# Mutational analysis of a minibinder against a cohesin domain

The target is the cohesin domain of cellulosomal-scaffolding protein A from Acetivibrio thermocellus.

Target sequence: ATMTVEIGKVTAAVGSKVEIPITLKGVPSKGMANCDFVLGYDPNVLEVTEVKPGSIIKDPDPSKSFDSAIYPDRKMIVFLFAEDSGRGTYAITQDGVFATIVATVKSAAAAPITLLEVGAFADNDLVEISTTFVAGGVNLGSSVPTTQPNVPSD

Starting binder sequence: MKTLRVIFEVPKSLSEEEILKKIKDVIKEYFEDLNVDFDISDRGVYFVFKKDDDGDDYYVAISINEVDDDDSDFYTVEINVREI

Predicted structure:
């Protein structure tokens, strides 16, 4: 079976703060013990300020099992997950939000967020999980409201 | 961006101290260029910032997972290192 890593699609006006979910679908019954991957983005269009661990992370202190790094100079975001018990206790066992990218929209241009590199995806038996990424991003060809910059919305 | 994954077996007859030493030896052998000074006292995850005097900031996650197959005389151990 193949697990899907789905990058969320969001439509938002310039100046808006947005949250882009990274969602796992088809998590194997043995769970996911670790993964790592790198997503690409354009920092001229999106100012990424934070990556939050997702609700499907079971560790009581998610920061022990999850981390990320934002590198605007390299136009990339690194995602790292490894269940901290080291014995499978905190493996991800359900579909849902793995991480959330928090960003401010700097430009009305389309802002794709796409896979740059994939590392290891392993289940609780340390067997590789077959994985497919679905690209997402902000303002990807849907109509974006064209409002003047000084008009507050919502 | 480099990801290195090593999987190996350790006999269940080894003491905990001996298993941890083997884990440390594998890290040293396969990841010596990381030059990371940390204290491994169990399995799990170690998120380490490397100090770099050249302006390269390295972020290293070292994950150590162990699988106990009740039908085997060996644990299976995975070490995964992600260098940014």
């Amino acid at each position: 079976a193949t697990m899907t890593v789905e990058i969320g699609k969001v439509t938002a006006a310039v100046g808006s703060k947005v949250e882009i979910p990274i969602t796992l679908k088809g998590v194997p019954s043995k769970g996911m013990a670790n993964c790592d991957f790198v997503l690409g983005y354009d920092p001229n269009v999106l100012e990424v300020t934070e990556v939050k661990p997702g609700s499907i992370i079971k560790d009581p202190d998610p920061s022990k099992s999850f981390d990320s790094a934002i590198y605007p100079d390299r136009k990339m975001i690194v995602f790292l997950f490894a269940e901290d018990s080291g014995r499978g206790t905190y493996a991800i066992t359900q579909d849902g939000v793995f991480a959330t990218i928090v960003a401010t929209v700097k430009s009305a241009a389309a802002a794709p967020i796409t896979l740059l590199e994939v590392g290891a995806f392993a289940d609780n038996d340390l067997v590789e999980i077959s994985t497919t990424f679905v690209a997402g991003g902000v303002n990807l060809g849907s109509s974006v409201p064209t409002t003047q910059p000084n008009v507050p919305s919502d | 961006m480099k990801t290195l994954r090593v999987i190996f077996e350790v006999p269940k007859s080894l003491s905990e101290e001996e298993i941890l030493k083997k884990i440390k030896d594998v890290i040293k052998e396969y990841f010596e260029d990381l030059n990371v000074d940390f204290d491994i006292s169990d399995r799990g995850v170690y998120f380490v910032f490397k100090k770099d005097d050249d302006g390269d900031d390295y972020y290293v996650a070292i994950s150590i997972n162990e699988v106990d197959d009740d039908d085997s005389d060996f644990y299976t151990v995975e070490i995964n290192v992600r260098e940014i």

All structures and all changes in binding described here come from computation, not from measurement.

## The sheet face and the binder's termini

According to the prediction, the F47T+I84Y mutant binds the target worse than the starting design, which serves as the initial reference. In that design, Phe47 on the binder's second strand lies against target residues Lys64 to Asp67 and Leu80, while the C-terminal Ile84 rests on target Tyr71 and Val78. The mutant cannot be placed reliably on the target. A small, polar threonine may leave the first patch uncovered, or tyrosine may fit the second poorly, but the two effects cannot be separated. Neither mutation is kept.

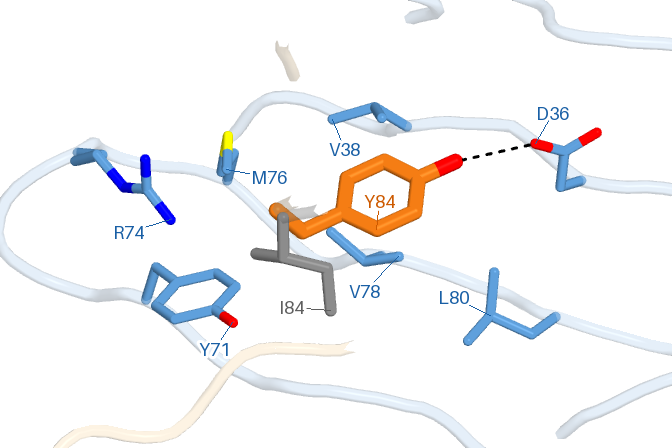
Close-up of I84Y near target Tyr71, Met76 and Val78, with the old side chain in gray, the new one in orange and target residues in blue. These views use one predicted model apiece and draw its polar contacts as dashes; the text follows the consensus of the predictions, so the two can differ.

With M1K, interaction with the target is expected to be essentially unaffected. The binder's N-terminal methionine touches target Val38 and Glu117, whereas lysine forms a salt bridge with Glu117. Elsewhere, binder Ile7 gains contact with target Leu126 as binder Arg5 loses its hydrogen bond to that residue's backbone. The exchanges appear to balance, and Met1 stays.

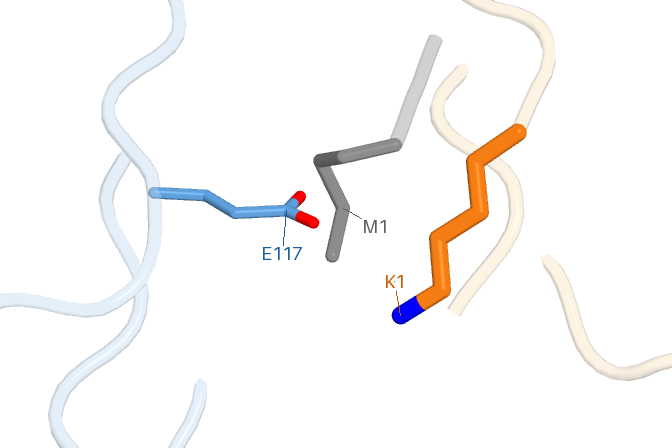
M1K beside target Glu117, with the old binder superimposed on the new pose.

Judged against the reference, V45G confers no appreciable change in predicted binding. Val45, on the binder's second strand, contacts target Ala82 and makes a backbone hydrogen bond to target Asp84. Glycine keeps only the hydrogen bond. The binder also shifts, so that its Tyr46 engages target Ser63 and Lys64 while its Phe47 leaves target Ser65 to Asp67. The new contacts may offset the lost ones, and the reference is unchanged.

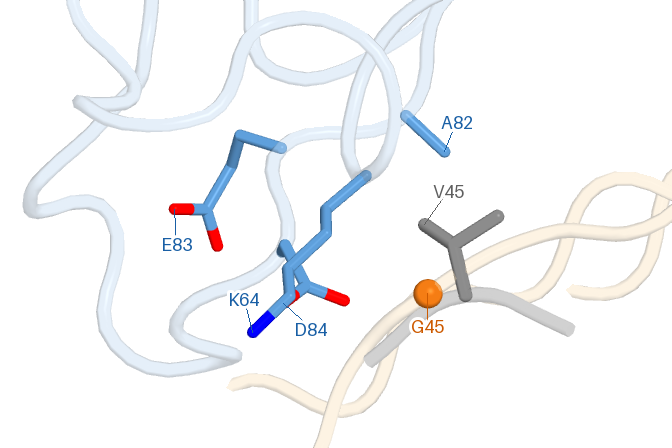
V45G with target Lys64, Ala82, Glu83 and Asp84.

The R82M mutant is predicted to bind more loosely than the reference. Arg82, on the binder's fourth strand, lies against target Asp36 and Leu80 and forms a salt bridge with Asp36. Methionine offers a long side chain without the charge, and the mutant has no dependable bound arrangement. This suggests that a positive charge is useful opposite this acidic part of the target. Arg82 is retained.

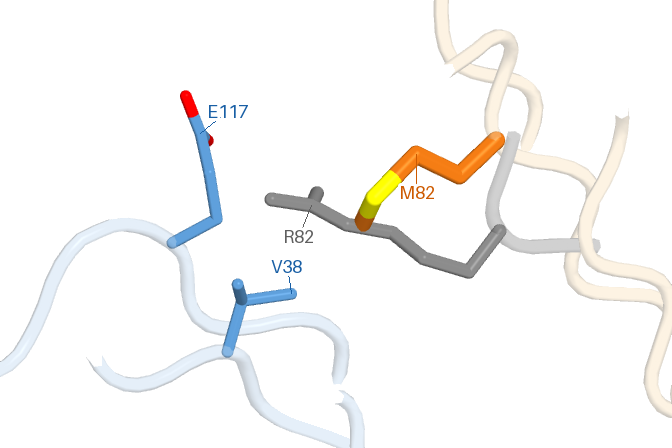
R82M near target Val38 and Glu117, with the old binder overlaid on the new pose.

## The target loop from Glu83 to Gly88

The I64S mutant keeps roughly the same computed affinity. Ile64, on the binder's third strand, only grazes target Gly86, so a small polar replacement may have little contact to lose. The mutant's placement is uncertain, however, which leaves that explanation tentative. The mutation is not adopted.

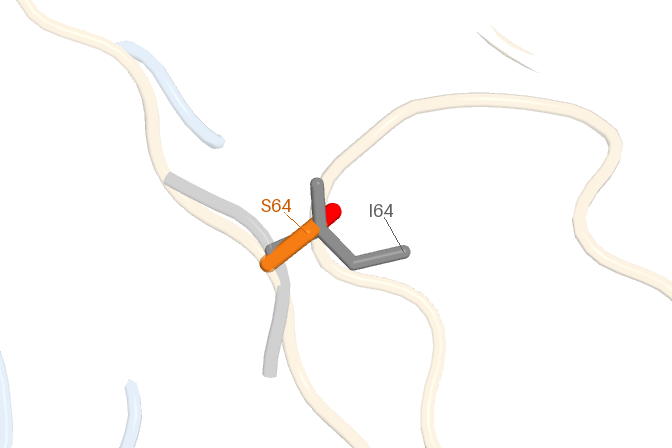
Close-up of I64S, with no target residue near enough to be drawn.

Modeling suggests that, upon N65K, the binder gains affinity for the target. Asn65, on the binder's third strand, hydrogen-bonds to target Glu83 and touches Gly86. Lysine turns the hydrogen bond into a salt bridge, preserves the Gly86 contact and extends to target Leu126. Binder Tyr59 also picks up target Val78. Either the charge pair or the packing of lysine's long aliphatic stem could account for the gain. This mutant becomes the reference.

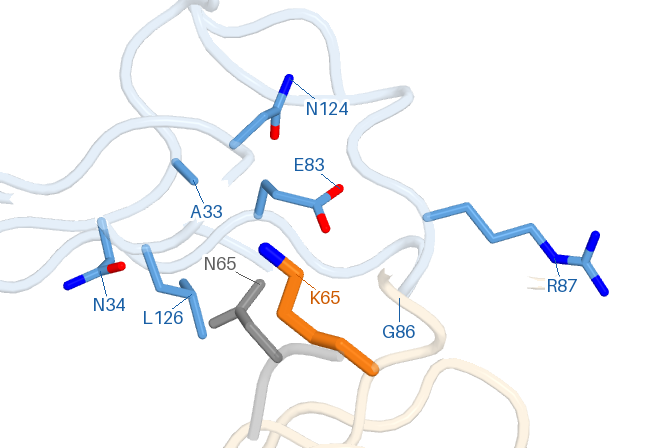
N65K among target Glu83, Gly86, Arg87 and Leu126.

According to the prediction, the K65M mutant binds about as well as the new reference. Methionine gives up the salt bridge with target Glu83 but still lies against Gly86 and Leu126, while a few contacts rearrange elsewhere. Lysine and methionine both reach Leu126, which asparagine does not, so length and nonpolar contact probably matter more here than charge. Lys65 is carried forward.

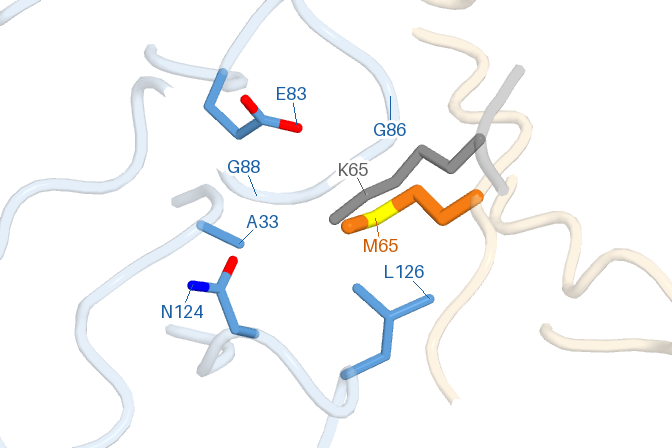
K65M with target Glu83, Gly86, Asn124 and Leu126.

With E66D, the modelled interaction is neither favored nor disfavored. Glu66 sits in the binder loop after the third strand, where its backbone hydrogen-bonds to that of target Gly86 and its side chain lies along target Arg87 in a salt bridge. Aspartate reproduces all of these interactions, so a shorter acidic side chain appears sufficient. The reference keeps Glu66.

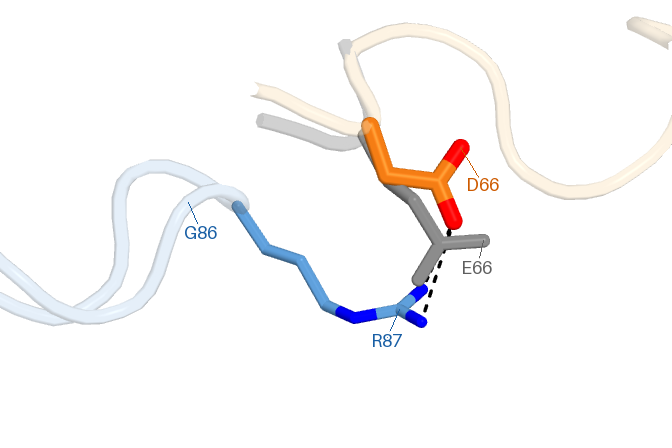
E66D beside target Gly86 and Arg87.

Relative to the reference, E66I confers greatly diminished binding in the prediction. Isoleucine cannot replace the glutamate's salt bridge with target Arg87, and its branched side chain may also hinder the backbone pairing with target Gly86. These explanations rest on the old contacts, because no trustworthy pose emerges for the mutant. It is discarded.

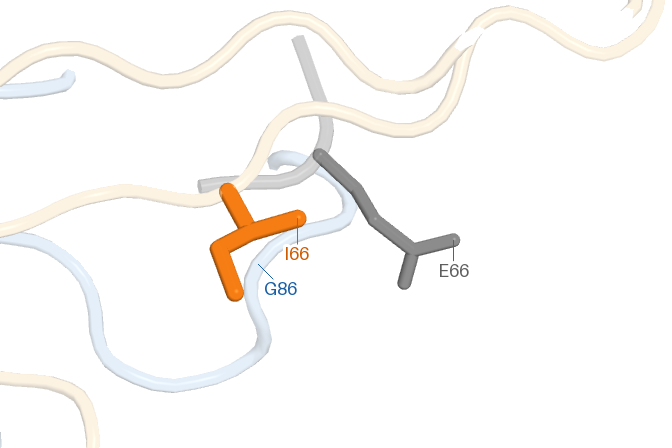
E66I near target Gly86, with the old binder superimposed on the new pose.

The V67L mutant is predicted to be a tighter binder than the reference. At this position in the same binder loop, valine and leucine alike make only marginal contact with target Asn124. Leucine has a longer reach and different backbone preferences, but the contacts do not explain the gain. The mutation joins N65K in the reference.

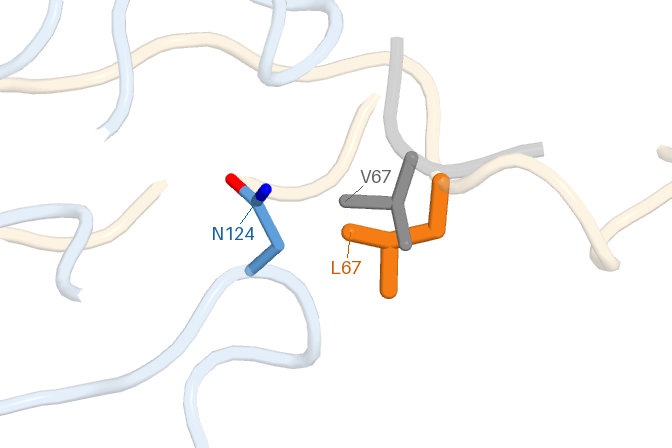
V67L beside target Asn124.

## The central strands

The Y46F mutant retains its predicted affinity. In the current reference, Tyr46 on the binder's second strand contacts target Phe66, Asp67 and Leu80 and hydrogen-bonds to the Asp67 backbone. Phenylalanine lacks the hydroxyl and holds no persistent contact with the target. Meanwhile, binder Arg43 gains a salt bridge with target Asp59 and contacts with Lys64 and Asp84, which may compensate. Tyr46 is left in place.

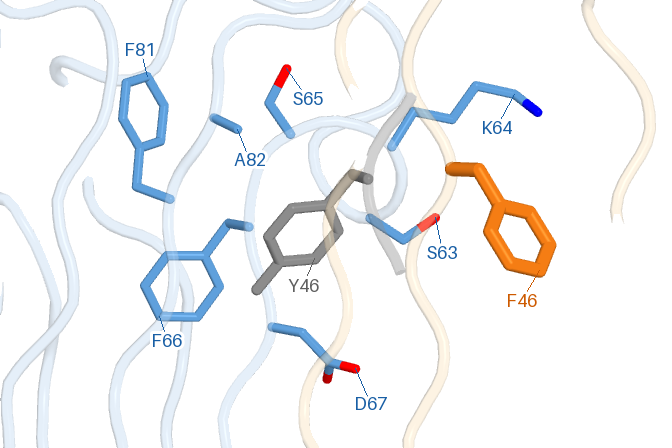
Y46F with target Ser63 to Asp67, Phe81 and Ala82.

Modeling suggests that, upon A61L+E78L, the binder gains a great deal of affinity. Ala61, on the binder's third strand, has no stable target contact, whereas leucine reaches target Leu80 and Ala82. Glu78, on the fourth strand, hydrogen-bonds to target Asn34 and touches Leu126, and its replacement simply rests against Asn34. Binder Phe47 and Phe49 also gain contact around target Asp67, although binder Arg82 loses its salt bridge with target Asp36.

Leu61 plausibly fills a gap over a nonpolar patch, and Leu78 may avoid the cost of partly burying a carboxylate. Neither mutation is tested alone, so the credit belongs to the pair. Both enter the reference.

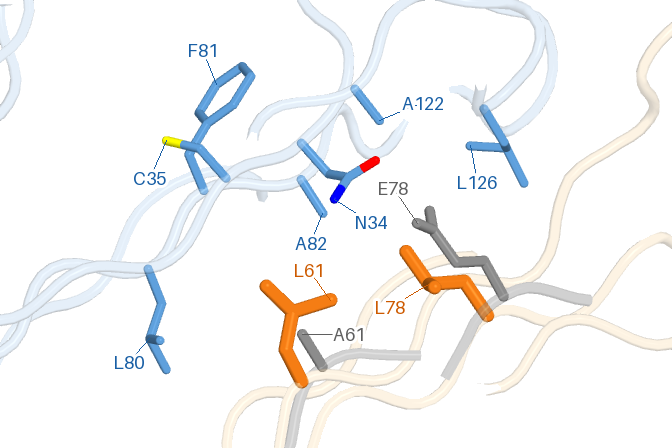
A61L+E78L with target Asn34, Leu80, Ala82 and Leu126.

## The binder's loops and the interface rim

According to the prediction, the E66F mutant binds far worse than the reference. Binder Glu66 still pairs with the backbone of target Gly86 and the charge of Arg87 in the reference, whereas the phenylalanine mutant cannot be positioned with confidence. As with isoleucine, a bulky nonpolar residue seems ill suited to this polar site, even with the new leucines present. The mutation is rejected.

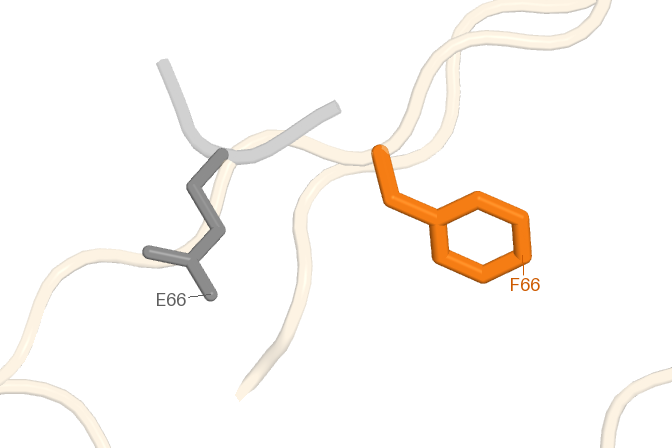
E66F with the old binder overlaid on the new pose and no target residue near enough to be drawn.

With D70E, interaction with the target is expected to remain much the same. Neither aspartate nor glutamate at this binder loop position touches the target consistently, and the charge is conserved. Contacts appear elsewhere, including salt bridges from binder Asp42 to target Lys64 and from binder Arg43 to target Asp59, but they bring no evident benefit. Asp70 stays.

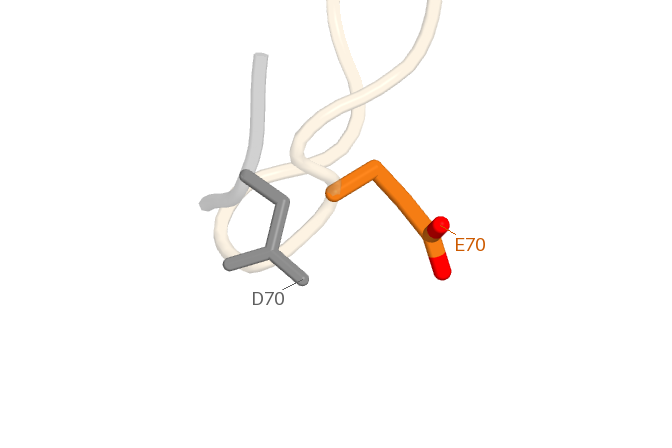
D70E with the old binder superimposed on the new pose and no target residue within drawing range.

Judged against the reference, E66N confers diminished predicted binding. Asparagine preserves the backbone hydrogen bond with target Gly86 and lies against Arg87, but cannot form a salt bridge. Binder Asp69 pairs with Arg87 instead, without making up the loss. Taken together, the substitutions at position 66 suggest that negative charge is preferred, a neutral polar residue is a partial substitute, and a bulky nonpolar one is poorest. Glu66 is retained.

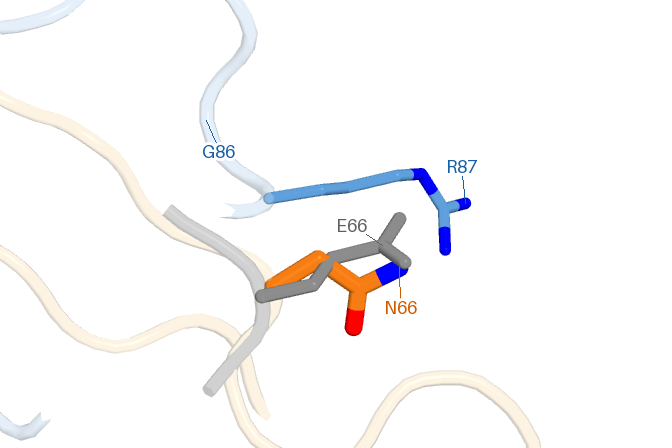
E66N beside target Gly86 and Arg87.

The I7F+R43D mutant keeps about the same computed affinity. On the binder's first strand, phenylalanine contacts target Leu126 just as Ile7 does. In the loop before the second strand, binder Arg43 hydrogen-bonds to the backbone of target Lys64, whereas aspartate loses that bond and sits near the like-charged target Asp84. Both mutations may be nearly neutral, or a benefit from one may mask a cost from the other. Neither is carried forward.

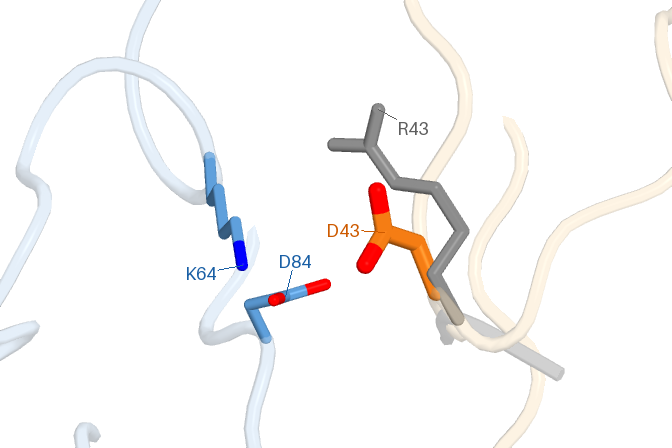
R43D with target Lys64 and Asp84.

## The interface as a whole

The best design is the one obtained with A61L+E78L, and it differs from the start by A61L+N65K+V67L+E78L. It is predicted to bind far better than the starting design, and its interface is modelled with confidence.

Final binder sequence: MKTLRVIFEVPKSLSEEEILKKIKDVIKEYFEDLNVDFDISDRGVYFVFKKDDDGDDYYVLISIKELDDDDSDFYTVLINVREI

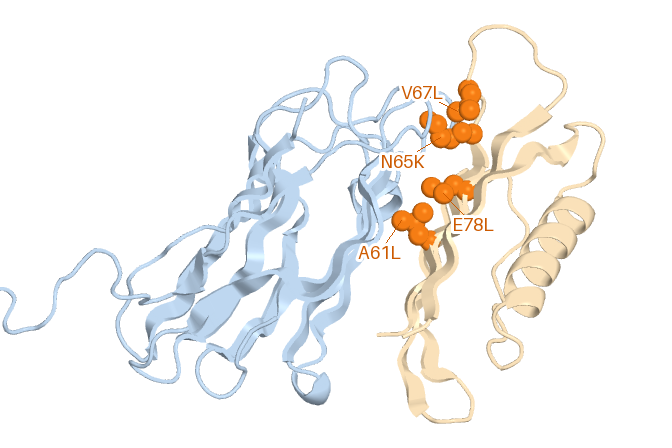
The whole final complex, with the target in pale blue, the binder in pale orange and the side chains that differ from the start as orange spheres.

The predictions favor a binder that covers the target's sheet with aromatic and aliphatic side chains. Binder Phe47, Phe49, Tyr59 and Leu61 converge on target Leu80, and binder Leu78 covers target Asn34. Leucines at positions 61 and 78, introduced together, give the largest predicted gain. Near target Leu126, the preference is for a long side chain at binder position 65, either lysine or methionine, and for leucine over valine at position 67. In the final model, Leu67 contacts target Asp125 and Leu126.

Around this core, the predictions favor complementary charges at particular sites. Binder position 66 calls for glutamate or aspartate opposite target Arg87, with its backbone bonded to target Gly86. Position 82 does better with arginine than with methionine, although its acidic partner on the target changes from Asp36 at the start to Glu117 in the final design. The substitutions tried at binder positions 1, 45, 46, 64 and 70, and at 7 and 43 together, make little predicted difference. The changes to avoid are removing the charge at position 66, above all with a bulky nonpolar residue, replacing Arg82 with methionine, and combining threonine at 47 with tyrosine at 84.